# Side-chain edits to a minibinder for a viral NFACT domain protein

The site on this target, an NFACT RNA-binding domain-containing protein from a viral metagenome, posed a mixed chemical problem. Exposed backbone needed hydrogen-bond partners, while hydrophobic and charged side chains lay close together around it. A 69-residue minibinder had to accommodate all three with a short strand, helices and an acidic tail.

Target sequence: MYTEKFNDKYTILVGRTQEQNQAIVSRTKKMNQNALWFHVGNGFSSPHGILYDNTKHTATKYDKDAIIRAAGLVKQFSKESIKSLHAITVEYIPIKYVETTDVPGLVHLKKTPNKIVI

Starting binder: LARDLTPEERRILLAIIEAARERGLPVYEIFVEKVGRNAKTARRILRALRALGLGEGIYQSYDDDDDDF

Predicted complex (target, then binder):
């Protein structure tokens, strides 16, 4: 599992296995429902990414540079065919709208996610 | 994409589409019900569902063996 502190305010997690991708989603939902979940868009498989304010778990507003960093890390840990693309869409949403399933690493969203191009 | 499925995977794909239509349920509920806990099979069928425009709201992590793009 990849972990990064961004500034002194944010923690970023990126899953590296199916089990880690499942675990970071389910554990984060229990810890902080306002954390942001990240995934490559357009139907590609990708790692799951997490961004949360480690100083205030009730925070719903995130700095854009933290969102950009988290999205970039999800792209970086994706397959070579995704990572090498000039620009891709990464999607993100508060994790409370992400639901896990009995299939490891498979989730569904309750709401339409936000998009950012990286 | 659907052409790369085994005959069994094709049967599951068609069963998902038919059951979702007949029961009036979201595709993701039927998909999870029918593919069980096999992540590789789920990924293959989900990719085929997406090619048909039926995979919205379903997101899957990659694994180390994922090489089917």

All structures and outcomes below were computed, and none was confirmed by experiment. Each design was built on and compared with the reference, the best binder up to that point. Edited residues are always the binder's.

## 1. Ser61→Gly

Ser61→Gly gave a large predicted gain. Just past the binder's strand, serine had hydrogen-bonded to target Gln18 and pressed against Asn21, His48 and Gly105. Glycine kept the backbone bond to Gly105 and reached Gln18 through its own backbone, while binder Tyr62 gained a backbone bond to target Asn21. Removing the side chain probably let the main chain settle into a cramped spot. This design became the reference.

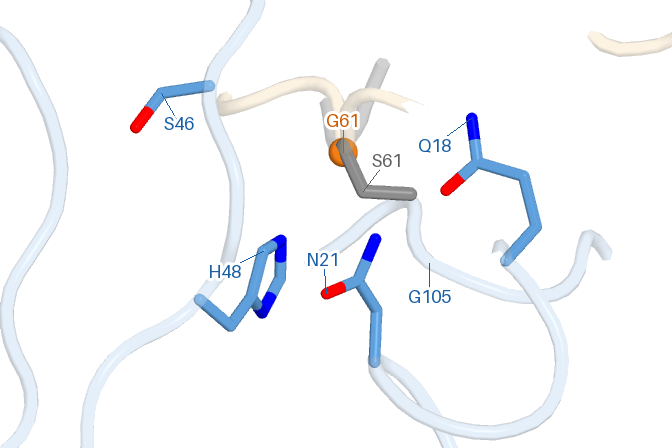
Ser61→Gly beside target Gln18, Asn21, His48 and Gly105, with the old side chain gray, the new one orange and target residues blue. Each close-up shows one of several predicted models, with close polar atoms joined by dashes; the text counts only contacts that most of the models share.

## 2. Gly36→Lys

With Gly36→Lys, the modelled interface deteriorated. This loop glycine had only grazed target Val103 and Leu106, and lysine merely brushed Asp102 and Val103. The loop may have needed glycine's conformational freedom.

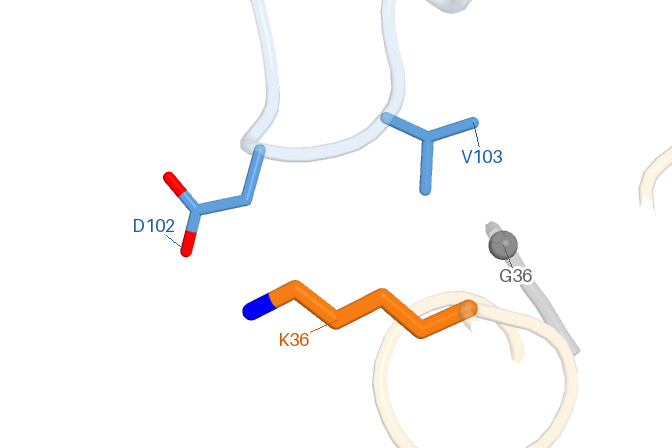
Gly36→Lys near target Asp102 and Val103, with the old binder laid onto the new pose.

## 3. Val32→Ala and Gln60→Met

Together, Val32→Ala and Gln60→Met were predicted to impair binding. In the second helix, valine had rested on target Thr101 and Leu106, whereas alanine made only glancing contacts. Methionine preserved the strand's backbone bonds to target His39 and Ser46 but lost contact with Ser45. Either edit could have been responsible.

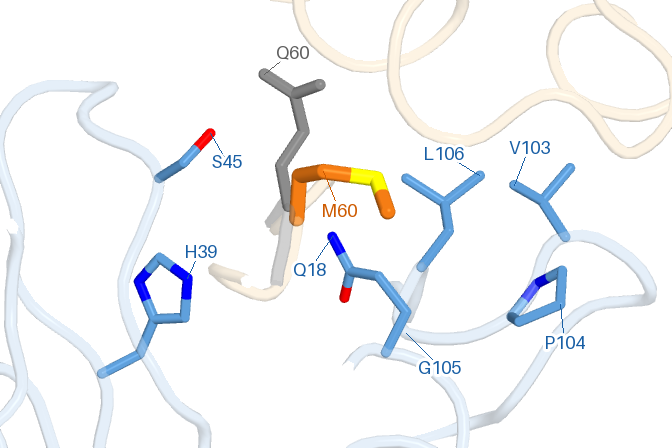
Gln60→Met among target His39, Ser45 and Leu106.

## 4. Asp4→Asn and Val32→Ala

Combining Asp4→Asn with Val32→Ala brought a predicted loss. Position 4 had no stable target contact in either form, while alanine again gave up valine's packing on target Thr101 and Leu106. This implicated the lost hydrophobic bulk, although Val32→Ala was never tested alone.

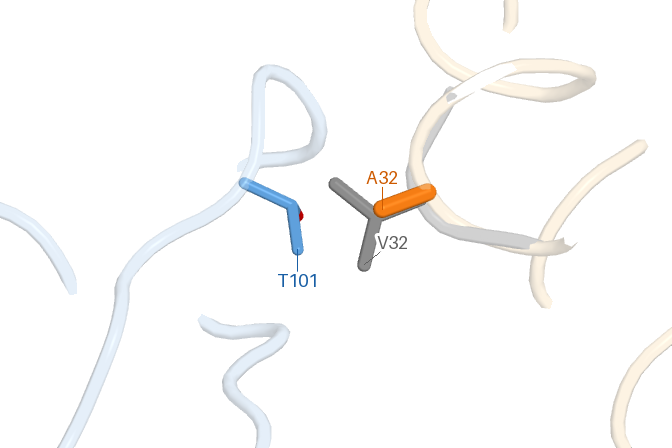
Val32→Ala beside target Thr101, with the old binder superposed on the new pose.

## 5. Tyr28→Leu

The Tyr28→Leu design was predicted to bind much more weakly. Both side chains reached from the second helix to target His108, but binder Val32 lost its contact with target Leu106. A flat aromatic ring with a hydroxyl plausibly suited the histidine better than a branched aliphatic group.

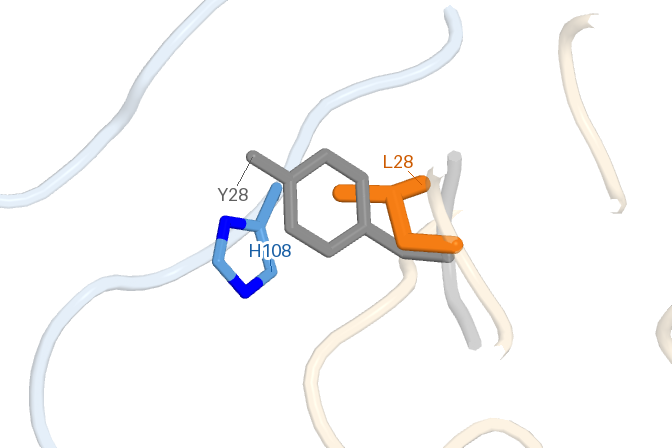
Tyr28→Leu against target His108.

## 6. Arg47→Pro

Arg47→Pro left the modelled interface essentially unchanged. Arginine in the third helix had lain against target Phe44, and proline touched both Phe44 and Gly43. The positive charge therefore seemed dispensable in this setting. Arginine was retained.

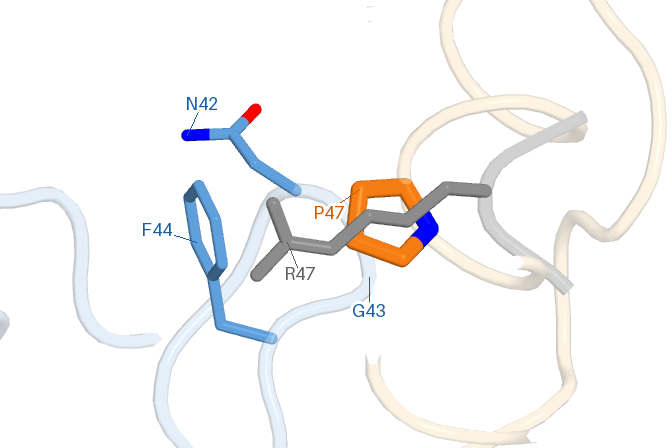
Arg47→Pro beside target Asn42, Gly43 and Phe44.

## 7. Ile58→Ala

A large predicted loss followed Ile58→Ala. This strand isoleucine had only skimmed target Leu106 and Val107, as did alanine, so direct contacts explained little. Its bulk may instead have braced the strand against the rest of the binder.

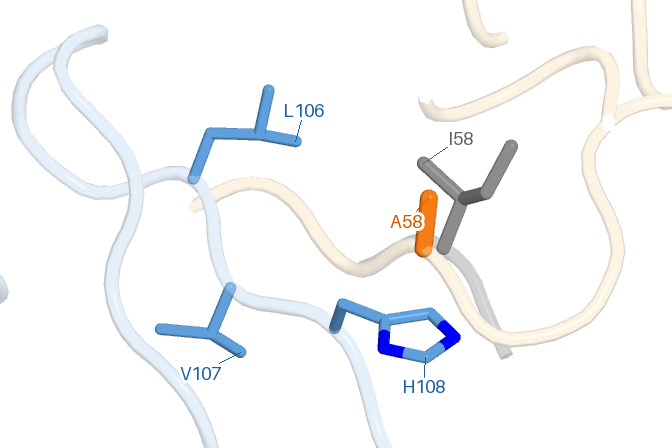
Ile58→Ala near target Leu106, Val107 and His108.

## 8. Ile58→Leu

Ile58→Leu made little difference to predicted binding. Leucine sat more fully against target Leu106 and His108, while binder Val32 lost its contact with Leu106. Set beside the alanine result, this suggested that hydrophobic volume mattered more than branching. Isoleucine stayed.

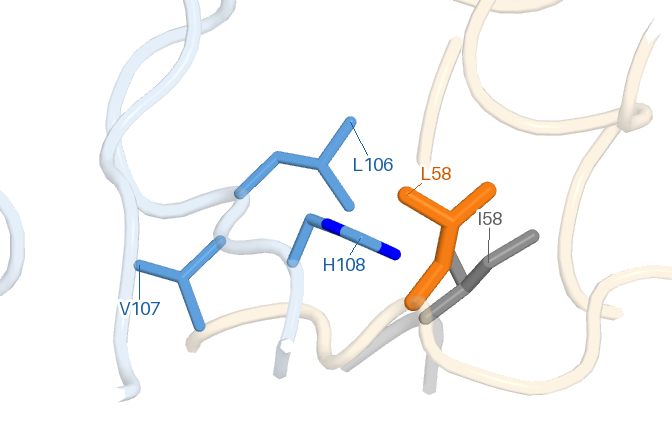
Ile58→Leu alongside target Leu106, Val107 and His108.

## 9. Leu46→Phe and Asp64→Asn

The modelled interface deteriorated sharply with Leu46→Phe and Asp64→Asn. Neutralizing the tail aspartate removed its salt bridge to target Arg16. In the third helix, phenylalanine lost leucine's faint contact with target Gly43. The missing charge pair was a plausible cause, but the larger ring could also have disturbed the helix.

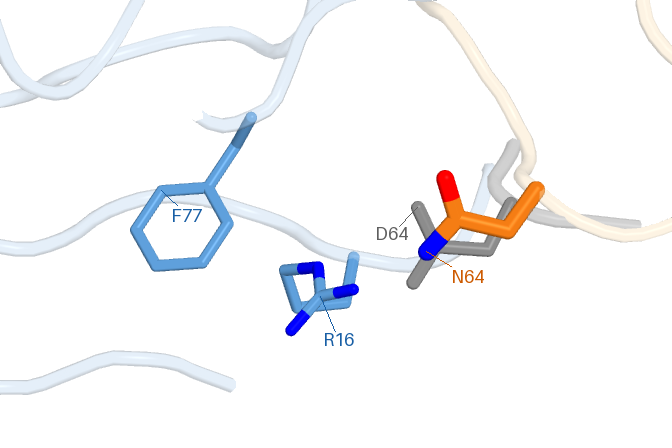
Asp64→Asn near target Arg16 and Phe77.

## 10. Tyr59→Phe and Asp63→His

The pair Tyr59→Phe and Asp63→His produced a predicted loss. Phenylalanine kept the strand's packing on target Trp37, His39, Glu91 and Leu109 but lacked the hydroxyl that had bonded to Glu91. Histidine removed a like-charge approach to target Glu19, yet also lost a bond to the Gln18 backbone. Either missing hydrogen bond may have mattered.

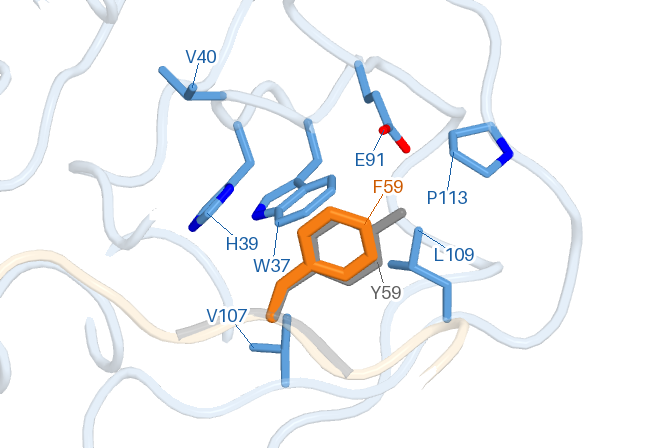
Tyr59→Phe among target Trp37, His39, Glu91 and Leu109.

## 11. Gly61→Ala and Tyr62→Asp

Gly61→Ala with Tyr62→Asp was predicted to impair binding severely. Alanine put a side chain back against target Asn21, His48 and Gly105, where serine had been, and lost the bond to Gln18. Aspartate formed new bonds to target Ser45 and Ser46 but surrendered tyrosine's contacts with Asn21, Pro47 and Ser78. Renewed crowding and loss of the ring were both credible explanations.

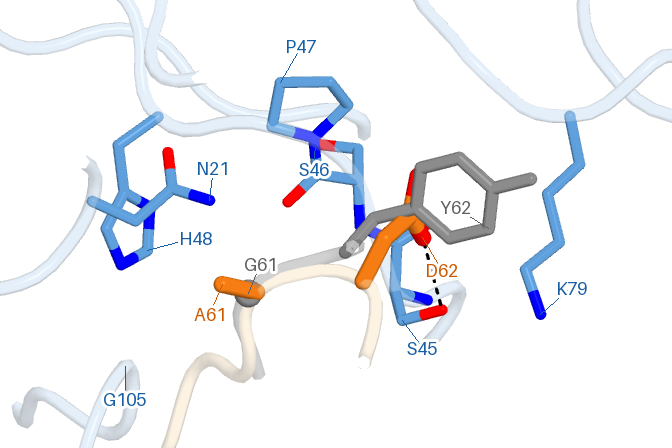
Gly61→Ala and Tyr62→Asp among target Asn21, Ser45, Ser46, Pro47, His48 and Gly105.

## 12. Gly57→Tyr

After Gly57→Tyr, the binder was predicted to bind more weakly. The residue leading into the strand kept its backbone bond to target Leu109, and tyrosine added packing and a hydrogen bond with Thr112. These additions did not explain the result; the turn perhaps required a geometry easiest for glycine.

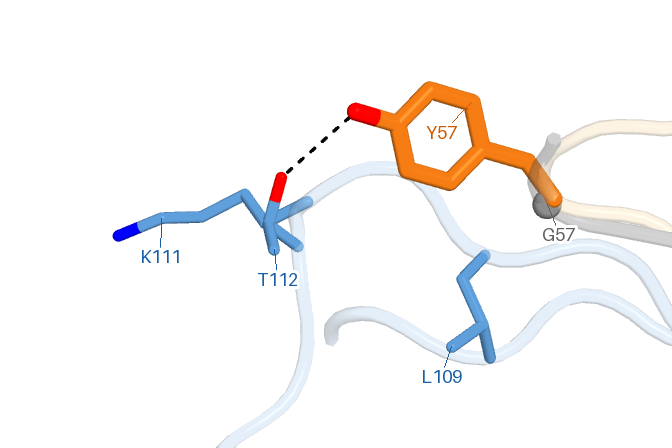
Gly57→Tyr near target Leu109, Lys111 and Thr112.

## 13. Arg50→Val and Asp64→Glu

With Arg50→Val and Asp64→Glu, the modelled interface improved greatly. Valine in the third helix touched target Asn42 as well as Gly43, and binder Arg47 gained a bond to the Asn42 backbone. Glutamate kept the salt bridge to target Arg16 and added packing and a backbone bond there. A compact side chain may have fitted the target loop better, and a longer acid the arginine, but their contributions were not separated. Both edits entered the reference.

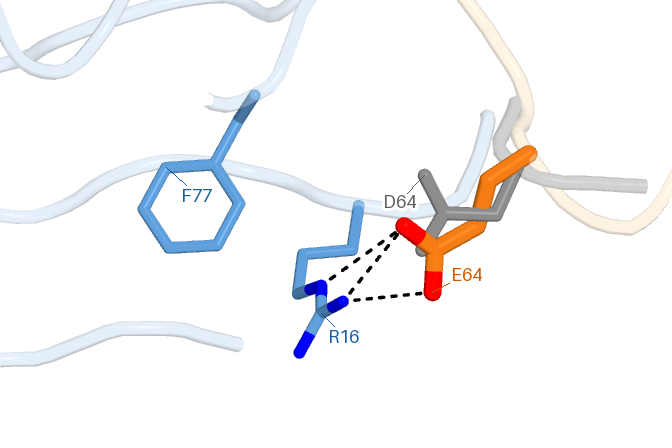
Asp64→Glu near target Arg16 and Phe77.

## 14. Gly36→Arg and Glu64→Gln

Gly36→Arg and Glu64→Gln were together predicted to impair binding. Arginine formed a salt bridge to target Asp102, while glutamine exchanged the salt bridge to Arg16 for a neutral hydrogen bond. Both edits echoed earlier predicted losses, one replacing the loop glycine and the other removing the tail's charge at position 64.

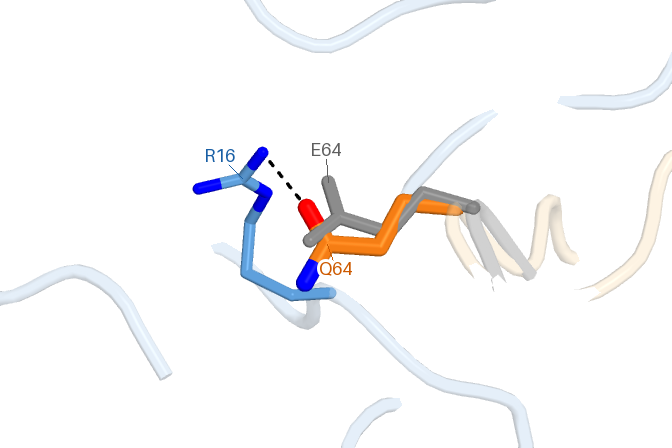
Glu64→Gln beside target Arg16.

## 15. Ala2→Leu and Tyr62→Gln

Ala2→Leu plus Tyr62→Gln gave a large predicted loss. Position 2 made no lasting target contact. Glutamine kept tyrosine's partners, including target Pro47, Ser78 and Lys79, and added bonds to the Phe77 and Lys79 backbone. The contacts thus offered no clear explanation, though a rigid ring may have filled this surface better than a flexible amide.

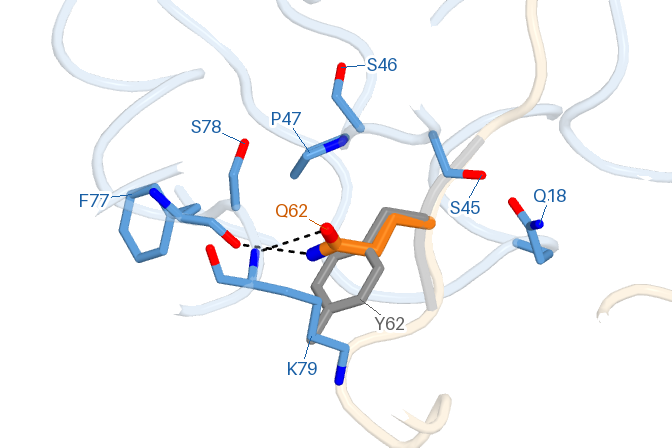
Tyr62→Gln among target Pro47, Phe77, Ser78 and Lys79.

## 16. Tyr59→Phe and Glu64→Ser

The design carrying Tyr59→Phe and Glu64→Ser was predicted to bind far more weakly. Phenylalanine again forfeited the hydrogen bond to target Glu91. Serine bonded to the backbone of target Arg16 but lost the packing and salt bridge. Two interactions with charged side chains had disappeared at once, so neither edit could be singled out.

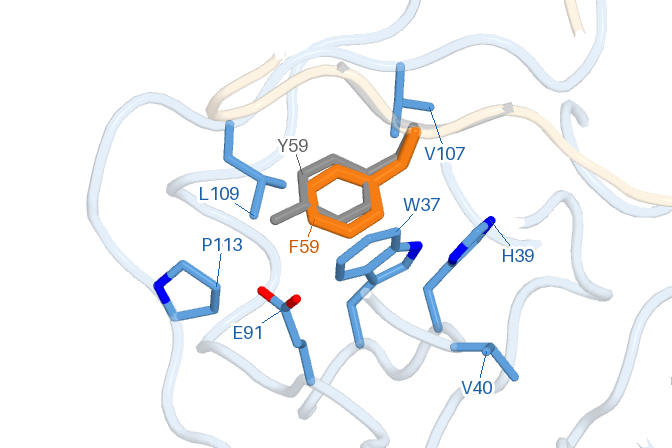
Tyr59→Phe with target Trp37, His39, Glu91 and Leu109.

## What the target favored

Design 13 was the best overall. It carried Arg50→Val, Ser61→Gly and Asp64→Glu, and was predicted, in a confidently modelled complex, to bind much more tightly than the starting binder.

Final binder: LARDLTPEERRILLAIIEAARERGLPVYEIFVEKVGRNAKTARRILRALVALGLGEGIYQGYDEDDDDF

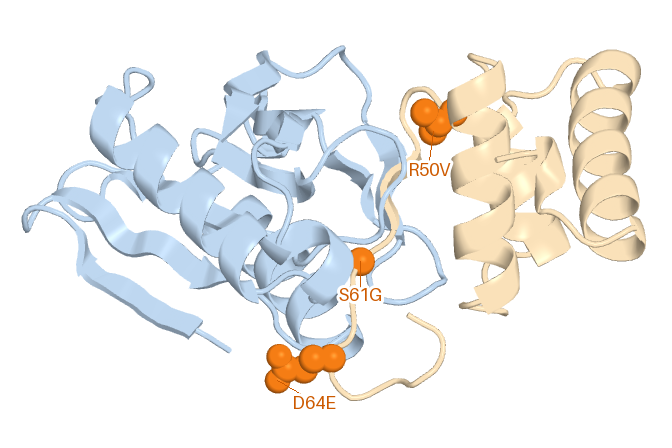
The final complex, with the target pale blue, the binder pale orange and side chains that differ from the start as orange spheres.

Binder residues 57–62 formed the core of the modelled interface, pairing backbone with target Leu109, Val107, Ser46 and Gly105. Single edits showed that the predictions favored glycine at 36, 57 and 61, a bulky aliphatic residue at 58, and tyrosine at 28 against target His108. Position 47 tolerated proline before the last accepted edits.

Less certainly, because the edits came in pairs, the predictions favored valine at 32 and 50, tyrosine at 59 for target Glu91, tyrosine at 62 over Pro47, and glutamate at 64 opposite Arg16. They argued against filling the glycine positions, trimming hydrophobic or aromatic side chains, and neutralizing position 64, even when the replacement offered new polar contacts.